# Fitting a minibinder to a polar helical surface

How does a small protein grip a surface made largely of glutamine, serine, threonine and charged side chains? Such groups are comfortable in water, so a binder must repay the cost of covering them through close packing or well-placed polar partners. That was the problem on this DUF4404 family protein from Pseudomonadota.

Target sequence: MLQPAEIQQRFSQIQQTVNQAEEVTRNDQGAPSDIRDCIQKIAHEMPEAQRVMQSNDQSNIIECIDRLEEMGDEVKRMCRTSQPSPQVASVVTRVHDVLSELKHQLH

Starting 78-residue minibinder: DGEISPEELREYAMEFVRNYIAFALQFPGGEVTPDMVLKSLLDFALIYAPSEEEARRLYEEEKEAAIEIFREIMRRAQ

Co-folded model of the target and the binder:
Amino acid sequence: MLQPAEIQQRFSQIQQTVNQAEEVTRNDQGAPSDIRDCIQKIAHEMPEAQRVMQSNDQSNIIECIDRLEEMGDEVKRMCRTSQPSPQVASVVTRVHDVLSELKHQLH
Amino acid sequence: DGEISPEELREYAMEFVRNYIAFALQFPGGEVTPDMVLKSLLDFALIYAPSEEEARRLYEEEKEAAIEIFREIMRRAQ
Repeated sequence: MLQPAEIQQRFSQIQQTVNQAEEVTRNDQGAPSDIRDCIQKIAHEMPEAQRVMQSNDQSNIIECIDRLEEMGDEVKRMCRTSQPSPQVASVVTRVHDVLSELKHQLH
Repeated sequence: DGEISPEELREYAMEFVRNYIAFALQFPGGEVTPDMVLKSLLDFALIYAPSEEEARRLYEEEKEAAIEIFREIMRRAQ
């Protein structure tokens, strides 16, 4: 199981990746609104998720990452229906992957 | 029109892979592994190819090229 400092390092990567996705989807002229909205919802979860990741409550941490990864799965599925630009698709896939990686490390 | 040629699909796949790696490296502590790159190529193929069979064919045909892109980018980043 990851140490607290490793959880913080991986969550910092998640935060930065979500920030990238928010910037990309905001600036891309063709980004589907459903994808943009889902990324924004993930971004709005980040402050509470950060507090949870800093806690000593392992089950709460796991529940939090599972919820975030489910949102990452949802936005990745939206790419299959809307087929956005390679740039949008890649940052969305990246968001999913960094969430999935932490999820697997904690399970 | 709305159809993508095999050559265009390959070019999109390589653009997707390059963007994926670039996003990982834009900030300190960003992590990308060969396994992540290969998984991302398969995800791209499933998004854009006309069928799952064609997606897996694109993946098998291009996975070595994706790893070469990854190695080149990581070599330049060191």

All the structures and outcomes here came from computation, and none from experiment. Every mutation was in the binder, and each mutant was compared with the parent sequence, meaning the best design up to that point.

## The central helix and its flanks

With Y20Q/A24Y/D43E in place, the binder was predicted to fall far behind the parent sequence. In its first helix, Y20 had lain against target T93, R94 and D97, hydrogen bonding to D97. Glutamine still touched R94 but bonded to S90 instead. Binder positions 24 and 43 kept their respective partners, R94 and K76, making the lost ring the likeliest cause.

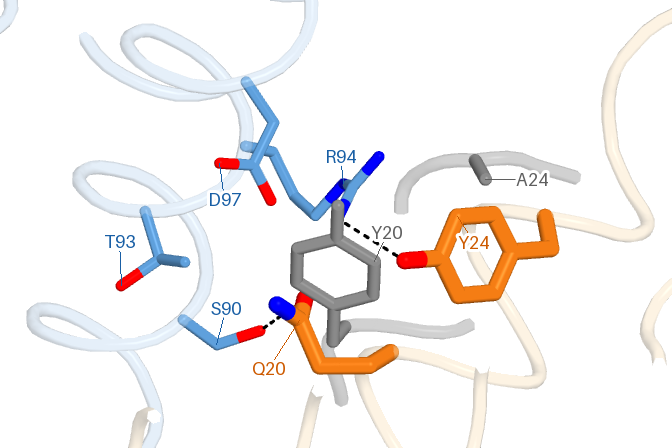
Y20Q and A24Y near target S90, T93, R94 and D97, with old side chains gray, new ones orange and target residues blue. These views use one predicted model apiece and draw its polar contacts as dashes; only those that persist from model to model count as bonds in the text.

The binder bearing I47H/Y48K underperformed the parent sequence in the prediction. In its second helix, I47 had reached target C79, R80 and Q83, whereas histidine kept only R80. Lysine gave up Y48's packing on Q83 and bonded to the backbone of S82 instead of P84. These more polar replacements seemed to cover the patch less well.

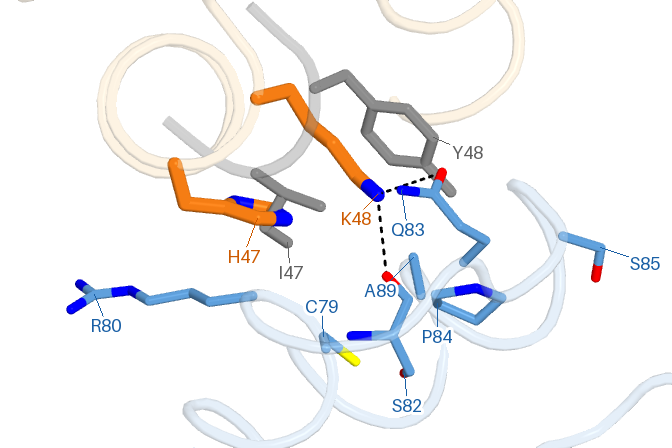
I47H and Y48K beside target C79, R80, Q83 and P84.

For I21V/F27I, the computed verdict was an improved binder, and it became the parent sequence. Position 21 made no steady target contact either way. In the binder's loop, I27 kept the old ring's contacts with target Q13, Q16 and Q20 and added T17, while binder F23 shifted toward T17, A21 and R94. The branched side chain may have let this corner fit better.

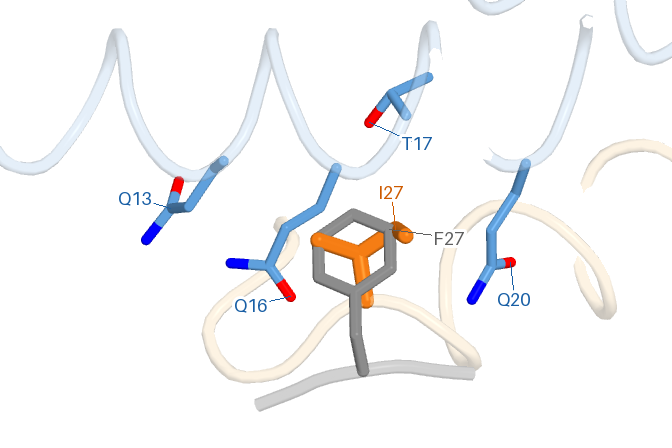
F27I against target Q13, Q16, T17 and Q20.

F16N/A24Q/I27V amounted to a large predicted setback. Binder F16 had covered target A89, S90 and T93, but asparagine only grazed that area. Valine lost hold of T17 and Q20, while Q24 still met R94. Shrinking both hydrophobic side chains probably left too little surface buried.

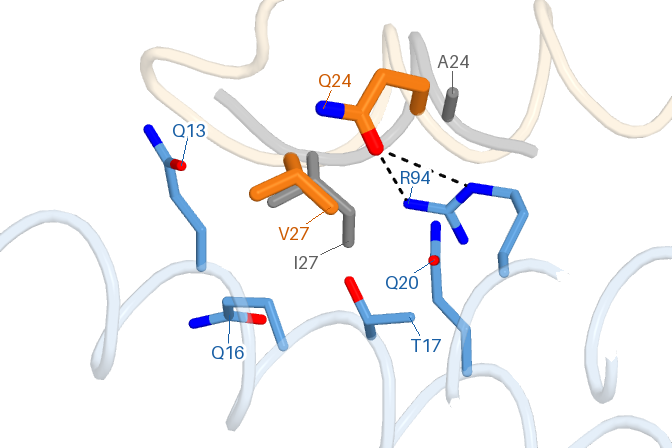
I27V and A24Q with target Q13, Q16, T17, Q20 and R94.

With Y20S/G29E, the modelled binder did far worse than the parent sequence. Serine only brushed target S90, abandoning tyrosine's contacts with T93, R94 and D97. Binder E29 kept the backbone hydrogen bond to target Q13 and added a bond to Q9, apparently too little compensation.

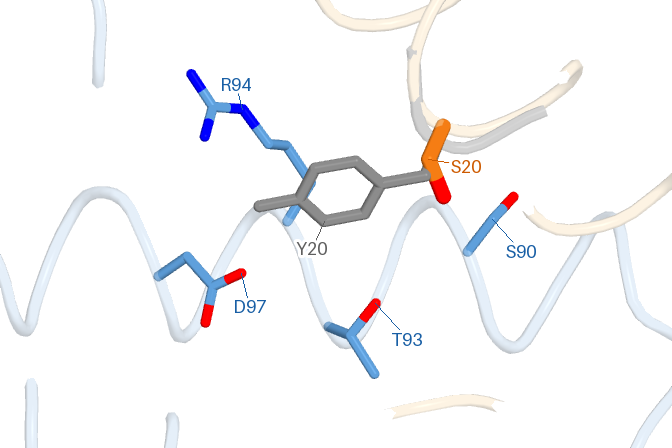
Y20S facing target S90, T93, R94 and D97.

## The rim of the site

The binder bearing E31G/M36R was predicted to perform like the parent sequence, which was retained. Glycine lost a backbone hydrogen bond to target R94, while arginine turned a glancing contact into a salt bridge with target E101. The changes may have cancelled, or exposed polar contacts here may have been worth little.

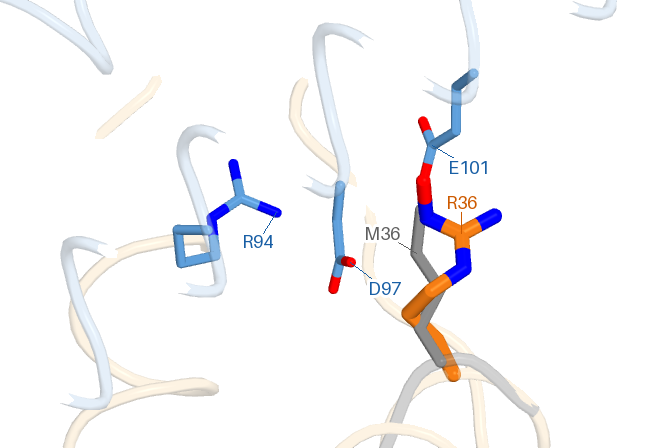
M36R near target R94, D97 and E101.

The computed verdict on Y12W/Q26G was an improvement, and this mutant became the parent sequence. Tryptophan lay on target P86, as tyrosine had, and glycine removed a faint contact with target Q20. A broader aromatic face can suit a proline ring, but the contacts alone did not explain the gain.

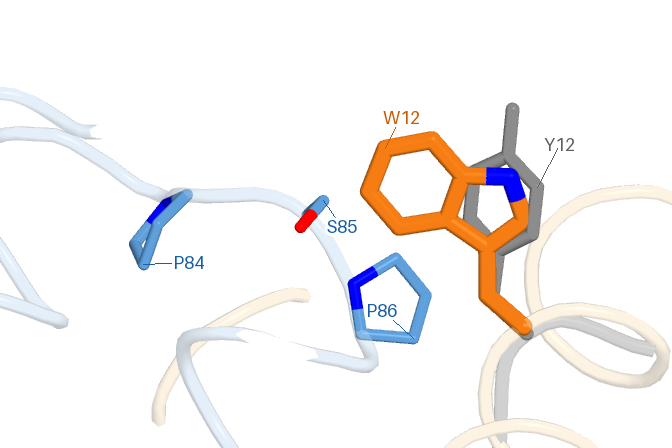
Y12W beside target P84, S85 and P86.

## Along the target's last helix

Y20K/V32H brought a large predicted setback. Binder K20 touched target S90, T93 and R94, hydrogen bonded to T93 and formed a salt bridge with D97. Position 32 lost only a marginal touch on target R94. Even with a complementary charge, a flexible chain seemed a poor substitute for tyrosine's rigid ring.

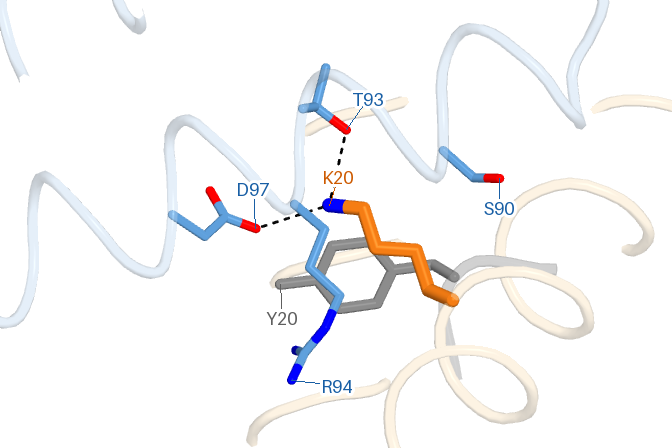
Y20K among target S90, T93, R94 and D97.

With N19V/Y48H in place, the binder was expected to underperform the parent sequence. Valine added target S90 to the existing Q87 contact. Histidine hydrogen bonded to Q83 but lost tyrosine's packing on A89 and its bond to the P84 backbone. As with lysine earlier, losing tyrosine's fit at binder position 48 was a plausible cost.

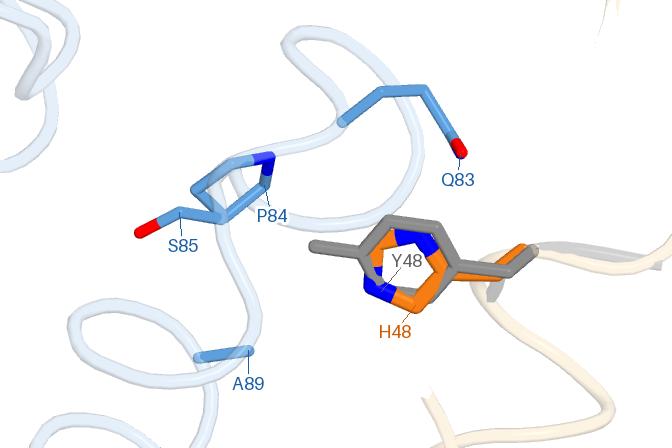
Y48H near target Q83, P84, S85 and A89.

The binder bearing W12Y/F16Y also trailed the parent sequence in the prediction. Y12 remained on target P86, and Y16 reached P86 too, trading packing on T93 for a hydrogen bond. The smaller ring at 12 or the cost of burying a hydroxyl at 16 could have been responsible.

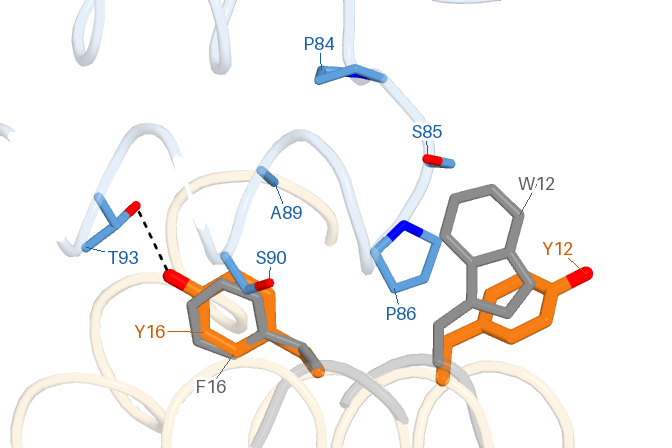
W12Y and F16Y along target P84, S85, P86, A89, S90 and T93.

For Y20R/D43P, the computed verdict was a severely impaired binder. No reliable bound arrangement emerged, so there were no new contacts to interpret. The mutations removed both the tyrosine facing target D97 and the aspartate paired with target K76, and proline may also have disrupted the binder's second helix.

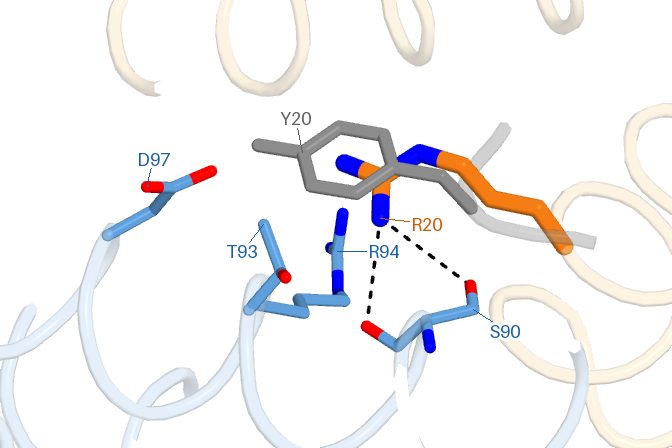
Y20R with target S90, T93, R94 and D97.

## Around the target's loop

N19L/G29L was a predicted setback. Binder L19 added target P86 to its Q87 contact, while L29 touched target Q9 but lost glycine's backbone hydrogen bond to Q13. Binder F23 also slipped off T17 and A21. Perhaps leucine disturbed the binder's loop, although the two mutations were not separated.

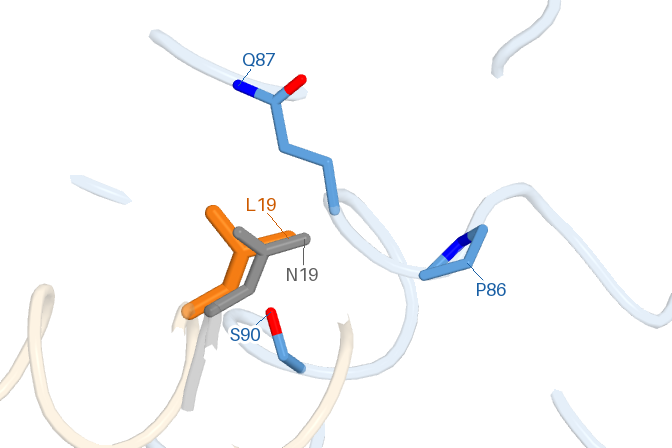
N19L beside target P86, Q87 and S90.

With N19F/L46F/I47M, the binder was predicted to outperform the parent sequence and took its place. F19 covered target P86 and Q87, while F46 only skimmed R80. M47 kept isoleucine's contacts with C79, R80 and Q83 and extended to K76, plausibly because its flexible chain could follow the nonpolar stems of lysine and arginine. Binder W12 also gained target S85, and Y20 a hydrogen bond to R94. No single mutation could be credited.

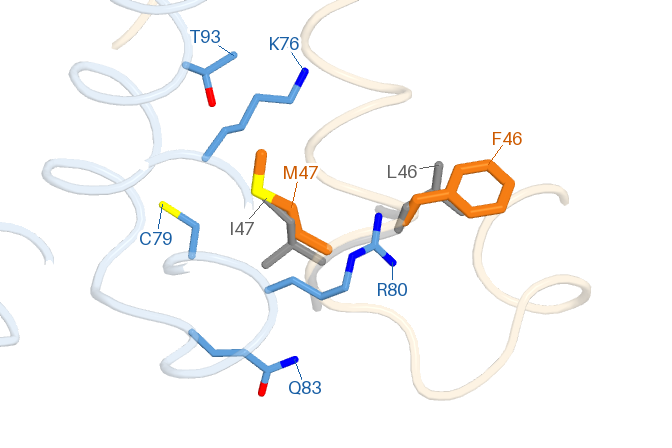
I47M and L46F near target K76, C79, R80, Q83 and T93.

The binder bearing E15I/M36Q matched the parent sequence in the prediction and was not kept. Isoleucine rested on target P86 just as glutamate had, while binder F19 lost that contact. Q36 hydrogen bonded to target E101, another polar link at the rim that brought no evident gain.

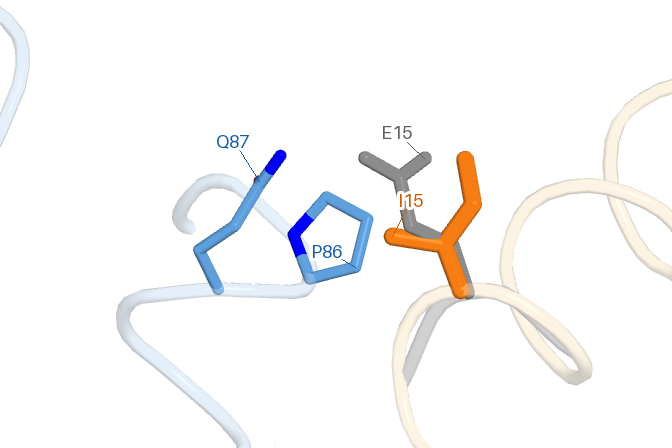
E15I next to target P86 and Q87.

The computed verdict on E15I/G26Q was an equivalent binder, leaving the parent sequence unchanged. I15 again lay on target P86, and the restored binder Q26 hydrogen bonded to target Q20. This tolerance at 26 suggested that tryptophan had supplied the earlier gain from Y12W/Q26G, though neither mutation was tested alone.

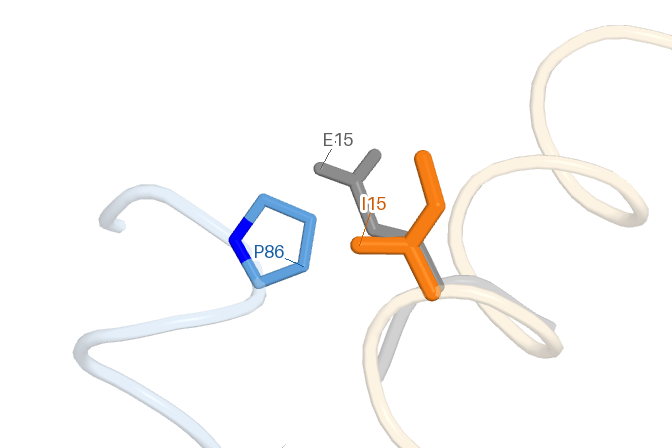
E15I against target P86.

F16E/I27T produced a large predicted setback. Glutamate touched target P86 and S90 but left A89 and T93, and threonine lost target T17. Putting a charge where the binder's phenyl ring had packed was probably costly, though here too position 27 had shrunk at the same time.

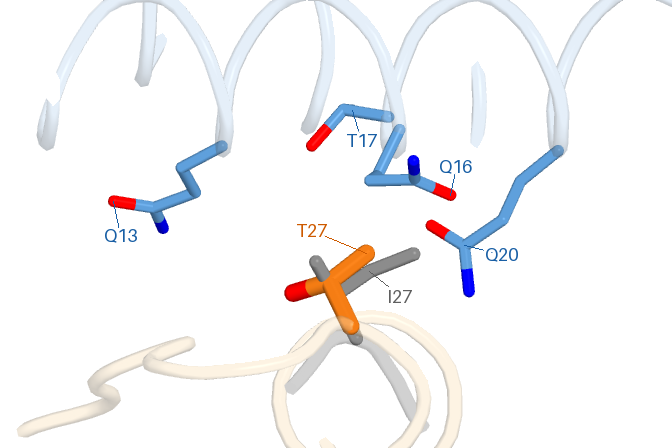
I27T beside target Q13, Q16, T17 and Q20.

## The whole interface

The best design carried Y12W/N19F/I21V/Q26G/F27I/L46F/I47M. It was predicted to be far better than the starting binder, with a confidently modelled interface.

Final sequence: DGEISPEELREWAMEFVRFYVAFALGIPGGEVTPDMVLKSLLDFAFMYAPSEEEARRLYEEEKEAAIEIFREIMRRAQ

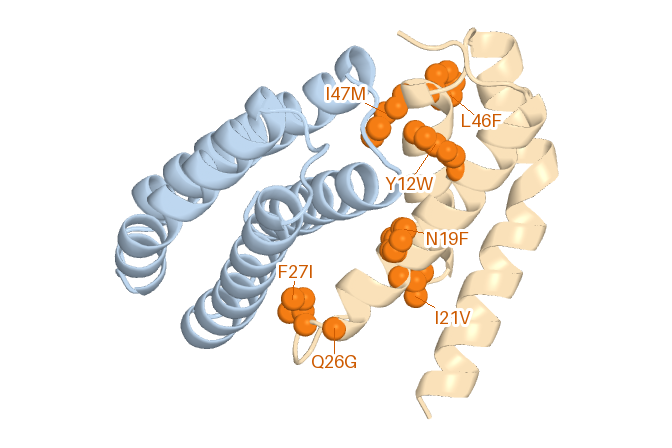
The final complex, with the target pale blue, the binder pale orange and side chains that differ from the start as orange spheres.

Because the mutations came in groups, preferences at single positions remained inferences. The predictions favored a row of aromatic side chains on the binder's first helix: W12 over target P84 through P86, F16 on A89, S90 and T93, and F19 on P86 and Q87. Y20 appeared central, packing on T93 while hydrogen bonding to R94 and D97. F23, never mutated, spanned target helices from T17 and A21 to V91 and R94.

On the flanks, the predictions favored isoleucine at binder position 27 against target Q16, T17 and Q20, with glycine retained at 29. At the other end they favored a long nonpolar M47 along target K76, C79 and R80, and Y48 against Q83, P84 and A89. Binder positions 15, 26, 31 and 36 appeared tolerant.

The changes to avoid, by these predictions, were polar or charged replacements for the rings at 16, 20 and 48, and smaller side chains at 27. New hydrogen bonds and salt bridges did not rescue such mutants. Polar as this surface was, the modelled binders did best when they covered it with well-fitted rings and nonpolar chains.